The target is the MoaF-like domain-containing protein from Parafannyhessea umbonata.

Target sequence: MTVFEKVRGKRVDVDYESGDHYVSDYLSESELRWNALSVVGEGEPSSEVDPYDAVALGEDAHMVSWIEETGVVASQIADFGNGRVTTFLT

Starting binder sequence: MSLEEEEEIVKKFFSRFLKRVRKKFKKKKEKKKKVKQVLFQQIQIIFDLRGEPLIEDFPFLTIFGDKLKI

Folding the sequences together gives this model.
């Protein structure tokens, strides 16, 4: 089961310990939209559609990676079974 | 799924994603090196939890541990 199939038709809320809040919309097997709804120190919401790579690890965990237009490289582990996320930005 | 199967899956995934990174950052050797190092650190966290970074001078690495909801 791909991450797109796992979350099909649903929005994914990501609340980081920093206080940042994002919503991820998986548009297809190859593109996602991230929406920065509340980021500490920023005045306005932002969003971007990026091509992504993903792979399933068992039934409920997925690795998801993309490159943002700014050149930031995101590598995320989404554990839907435990409701946990870890995101590496480079 | 066995741990060996998971490790192989993760390594193949990172190899594929690194192709996209190399294509995007053709003339940015240091950026490609940094991304590769971060992905190796992520493998360590996933599989053996030996959480000490091997390279302490990576100020470009940000780790967010947080909550996920559908």
């Amino acid at each position: 089961m791909t991450v797109f199939e796992k979350v099909r038709g649903k929005r994914v809320d990501v609340d980081y310990e920093s206080g940042d809040h994002y919503v991820s919309d998986y548009l297809s097997e190859s593109e996602l939209r991230w929406n920065a709804l509340s980021v500490v120190g920023e005045g306005e919401p932002s969003s971007e559609v990026d091509p992504y790579d993903a792979v399933a690890l068992g039934e409920d965990a997925h690795m998801v990676s993309w490159i943002e237009e700014t050149g930031v490289v995101a590598s995320q582990i989404a554990d839907f079974g435990n409701g946990r996320v870890t995101t590496f930005l480079t | 799924m066995s741990l060996e199967e998971e490790e192989e899956i993760v390594k193949k995934f990172f190899s594929r994603f690194l192709k996209r990174v190399r294509k995007k950052f053709k003339k940015k050797k240091e950026k490609k090196k940094k991304v590769k190092q971060v992905l190796f650190q992520q493998i360590q966290i996933i599989f053996d939890l030996r959480g000490e970074p091997l390279i302490e001078d990576f100020p470009f690495l940000t780790i967010f541990g947080d909550k996920l909801k559908i």

All structures and binding outcomes here are computed predictions, not measurements.

The first variant, F64G+D66A, has a neutral predicted effect, so the starting design remains the running best. In the binder's strand, G64 loses the ring's contacts with target Y16, T87 and L89 but keeps the backbone hydrogen bond to T87. In the following loop, A66 gives up target D15 and E17 but stays paired with V85. Backbone pairing may matter more here than either side chain.

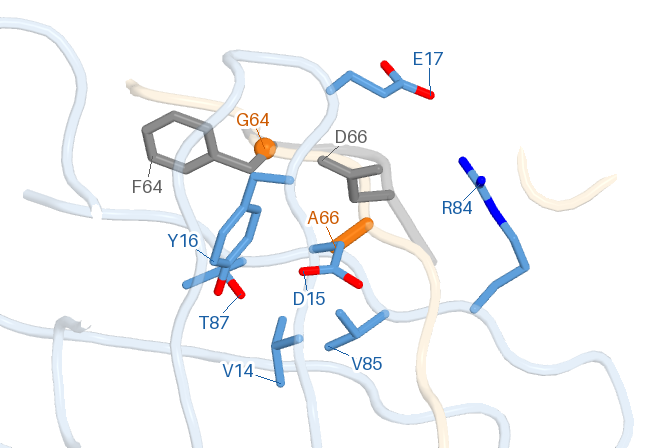
F64G+D66A beside target Y16, E17, V85 and T87, with old side chains in gray, new ones in orange and target residues in blue. Throughout, dashed lines are the polar contacts of just the one model drawn; only those that persist from model to model count as bonds in the text.

F25S+V35E also leaves the prediction about level and is not kept. Binder F25, in the loop after the first helix, rests against target I67, G71 and V73, while V35 in the second helix meets target V73 and T90. Neither replacement holds a lasting contact, suggesting that these hydrophobic contacts are dispensable in this design.

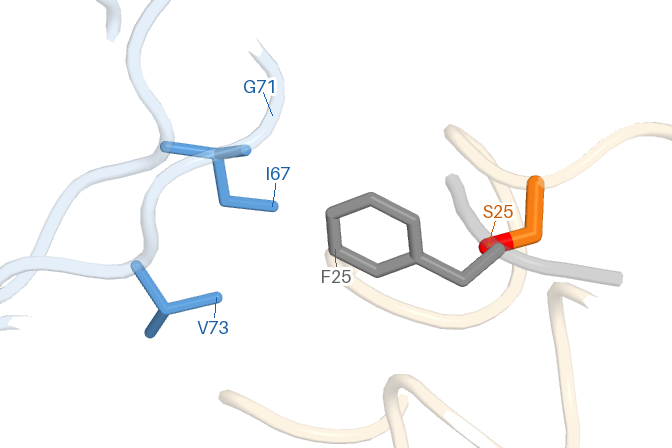
F25S beside target I67, G71 and V73.

For F13N, the predicted effect is strongly negative. Binder F13 reaches from the first helix across target D53, A54, V55, M63 and S65, and with asparagine there the binder cannot be placed reliably. A small polar amide probably cannot cover this patch of sheet as the aromatic ring does.

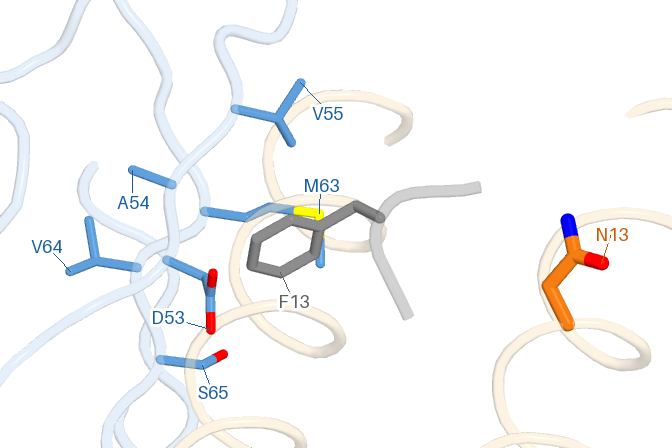
F13N, overlaid on the earlier pose, with target D53, A54, V55, M63 and S65.

L61K+K69R has a positive predicted effect and becomes the running best. In the binder's strand, position 61 trades contact with target F88 for a backbone hydrogen bond to L89. In the tail, R69 keeps its backbone bond to target D13 and adds salt bridges to D13 and D15. Arginine's broad, charged end suits these neighbouring acids, though either mutation could supply the gain.

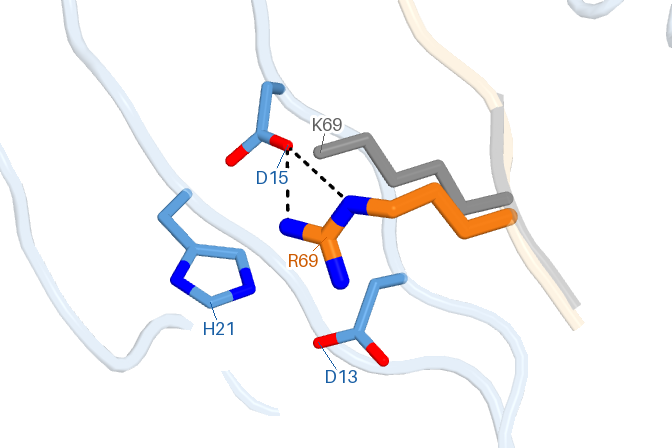
K69R near target D13, D15 and H21.

With I43E+G65S the predicted effect is positive, and both mutations join the running best. Binder position 43, in the second helix, has no stable target contact before or after. At binder position 65, a backbone bond to target V85 gives way to a light brush against G83 and R84. These contacts do not explain the improvement.

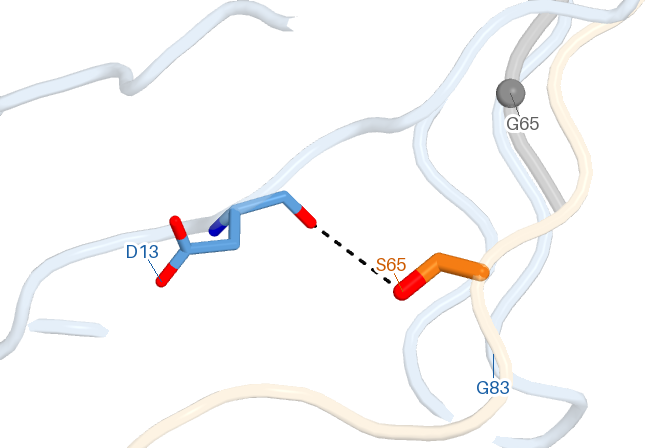
G65S near target D13 and G83, with the old binder overlaid on the new pose.

F64Q is predicted to be neutral and is not carried forward. The binder's phenylalanine lies against target E17, whereas glutamine pairs with the E17 backbone and touches T86. As with the earlier glycine, the position appears not to need a ring.

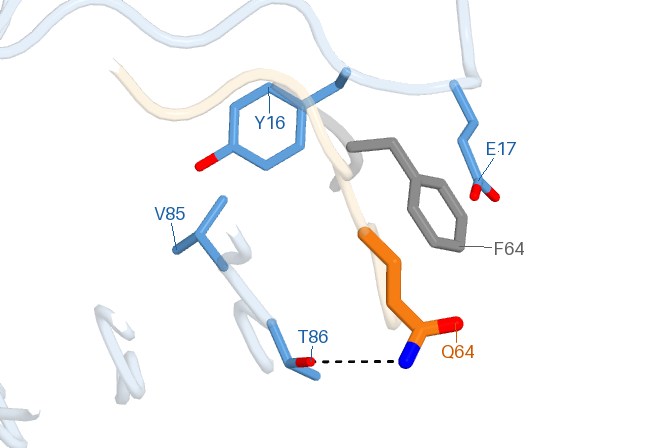
F64Q among target Y16, E17, V85 and T86, with the old binder overlaid on the new pose.

The predicted effect of F17D+R69Q is strongly negative. In the running best, binder F17 covers target D53, S65, W66, I67 and V73, and binder R69 forms a salt bridge with target D13. The variant has no dependable modelled placement. Aspartate would put a negative charge beside target D53 and a largely hydrophobic patch, while glutamine cannot form the salt bridge, so both may contribute.

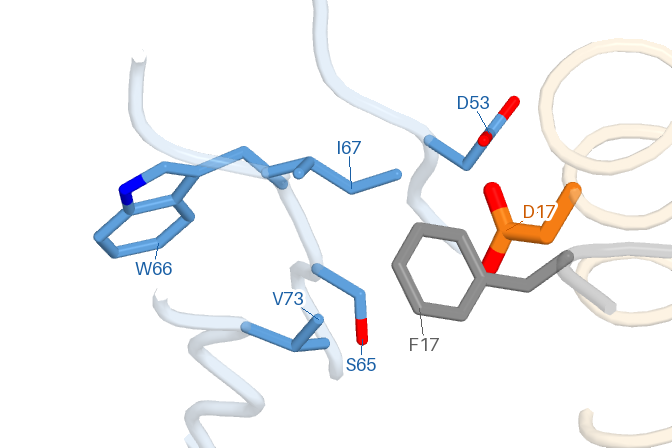
F17D, overlaid on the earlier pose, with target D53, S65, W66, I67 and V73.

K24L+L68V likewise has a large negative predicted effect. Binder K24 leans on target I67 from the first helix, but leucine only grazes it. In the tail, V68 keeps target F80, loses V12 and instead meets G83, R84 and V85. Its shorter, branched side chain may fit less well despite the new contacts, but the two mutations cannot be separated.

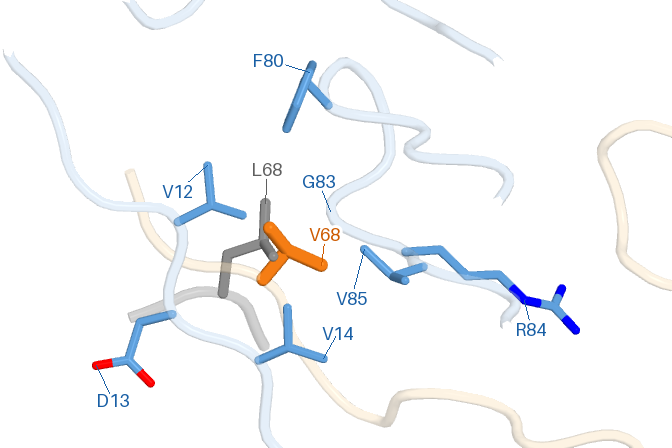
L68V among target V12, F80, G83, R84 and V85, with the old binder overlaid on the new pose.

I63M gives a strongly positive predicted effect and becomes the running best. In the binder's strand, methionine retains contact with target Y16, reaches D20 and makes a backbone hydrogen bond to T87. The gain belongs to this single mutation. A longer, flexible side chain without isoleucine's branch plausibly extends across the target's sheet while letting the backbones pair.

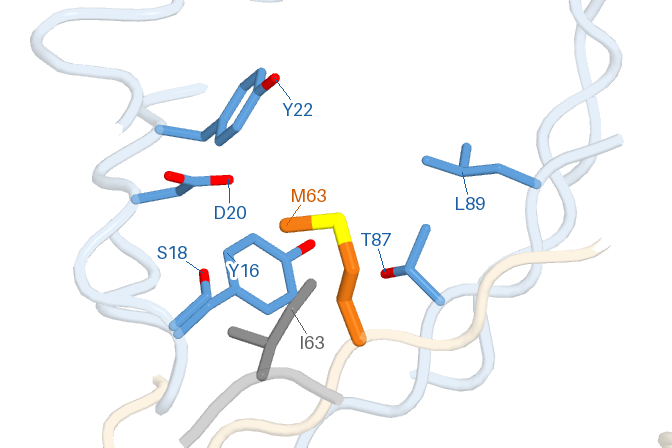
I63M near target Y16, D20, T87 and L89, with the old binder overlaid on the new pose.

For F25E+K61M, the predicted effect is negative and large. Binder E25 loses the ring's contacts with target I67 and G71. Binder M61 touches target F88 instead of pairing with the L89 backbone. Because serine was tolerated at binder position 25, losing the ring is an incomplete explanation; the new charge or the lost strand pairing may matter more.

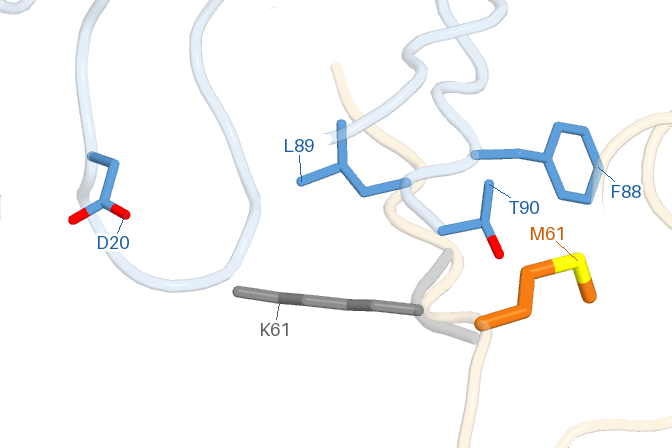
K61M beside target D20, F88, L89 and T90.

R20Q+Q37T is strongly negative in the prediction. From the first helix, binder R20 forms a salt bridge with target D53 and lies along P51 and I67, whereas the shorter, uncharged glutamine scarcely reaches D53 and I67. Binder position 37, in the second helix, touches target T90 either way. Losing arginine therefore looks the likelier cause, although it is not tested alone.

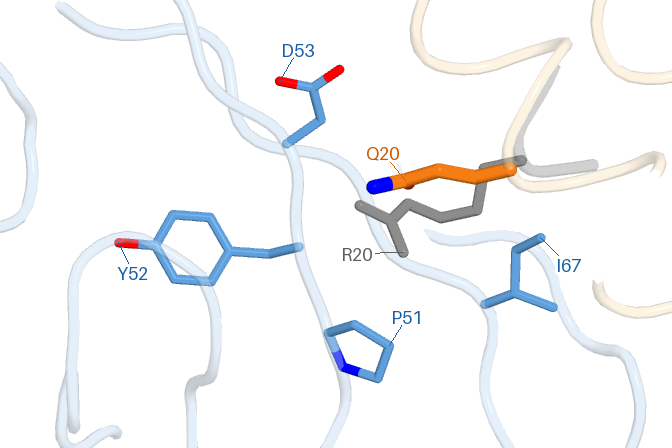
R20Q beside target P51, Y52, D53 and I67.

L54V+D66H has a negative predicted effect. Both mutations lie in binder loops. V54 still meets target F88, and H66 gains contacts with target D15, Y16 and E17, where aspartate only skimmed G83 and R84. H66 also bonds to the target D15 backbone as binder S65 loses its own bond there. The added contacts may displace a better arrangement, but the cause is unclear.

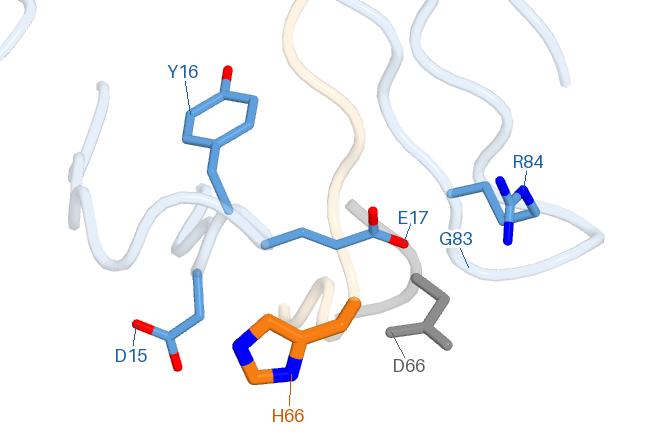
D66H among target D15, Y16, E17, G83 and R84.

K61L+S65G restores two starting residues, and the predicted effect is negative. Binder L61 keeps lysine's backbone bond and contact with target L89. Binder G65 stays paired with target V85 but loses serine's contact with Y16 and hydrogen bond to the D15 backbone. This suggests a role for the small hydroxyl side chain, without excluding one for the lysine.

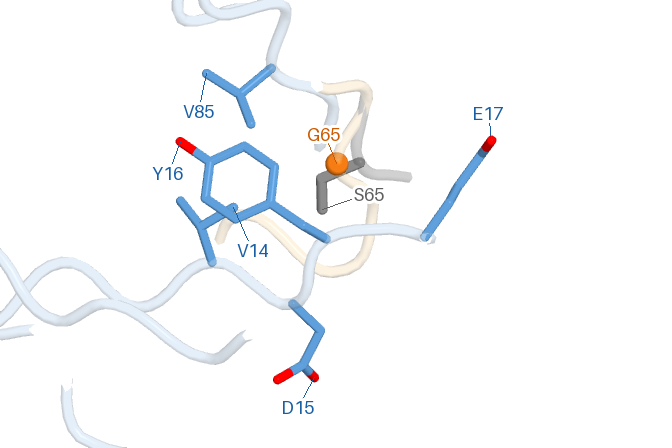
S65G beside target D15, Y16 and V85.

With M63Q+F64L, the predicted effect is again negative. Binder Q63 retains target Y16 and the T87 backbone bond, and forms hydrogen bonds to S18 and D20. Binder L64 keeps target T86 and the E17 backbone bond but no longer lies against E17. The new polar bonds may not repay the cost of stripping water from glutamine, though leucine could also contribute.

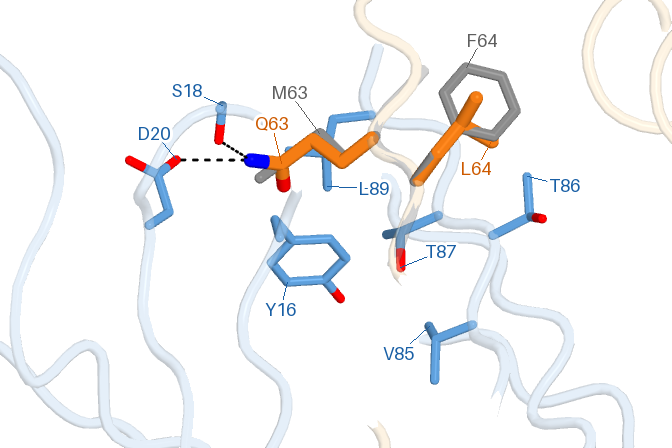
M63Q+F64L near target Y16, S18, D20, T86 and T87.

R16I+F17W, in the binder's first helix, has a strongly negative predicted effect. I16 loses arginine's hydrogen bond to the target A54 backbone. Binder W17 meets the same target residues as phenylalanine, but binder R20 and V21 lose contact with target I67. The larger ring may shift the helix, the missing hydrogen bond may matter, or both.

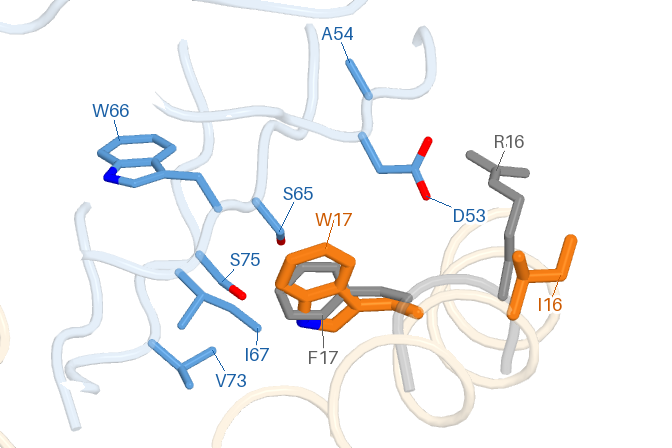
R16I+F17W beside target D53, A54, S65, I67 and V73.

Q41M is neutral in the prediction and is not adopted. From the second helix, binder Q41 hydrogen bonds to target S75 and the backbones of V73 and F88. Methionine instead nestles against target V73, S75, F88, L89 and T90. Broader nonpolar contact appears to compensate for the lost bonds.

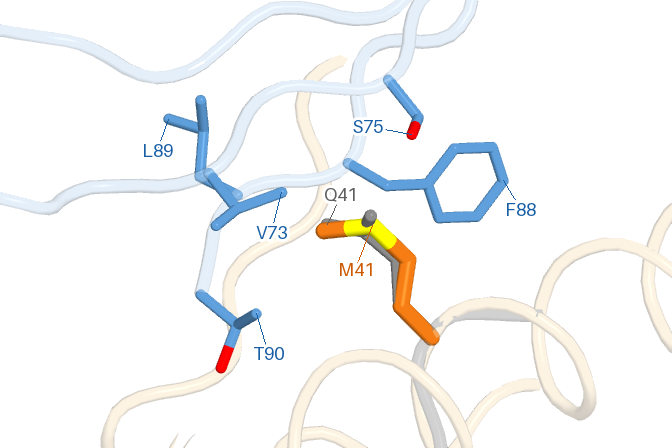
Q41M among target V73, S75, F88, L89 and T90.

The best design overall carries I43E+L61K+I63M+G65S+K69R. It is predicted to be far better than the start, and its interface is modelled with confidence.

Final binder sequence: MSLEEEEEIVKKFFSRFLKRVRKKFKKKKEKKKKVKQVLFQQEQIIFDLRGEPLIEDFPFKTMFSDKLRI

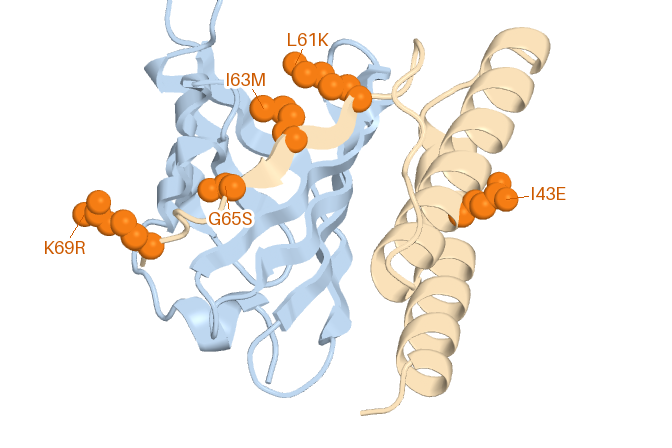
The final complex, with the target in pale blue, the binder in pale orange and side chains that differ from the start as orange spheres.

The predictions favor a binder that lays helices across the target's sheet and pairs a strand with target V85, T87 and L89. On the first helix, they favor F13 over target V55 and M63, F17 against target I67 and V73, and R20 beside target D53. Only F13 is tested alone. Variants that put asparagine at binder position 13, aspartate or tryptophan at 17, or glutamine at 20 all fare much worse.

Along the binder's strand and tail, the clearest predicted preference is for flexible, nonpolar methionine at 63, near target Y16 and D20. Paired mutations also support lysine at binder position 61, serine at 65 and arginine at 69, facing acidic target D13, and they argue for retaining binder R16, K24 and L68. Binder position 64 can do without its ring, position 41 accepts glutamine or methionine, and position 25 tolerates serine, though glutamate there is suspect. The predictions favor preserving the backbone pairing and the fit of the helix's aromatic rings, and give no reason to add contacts or hydrogen bonds for their own sake.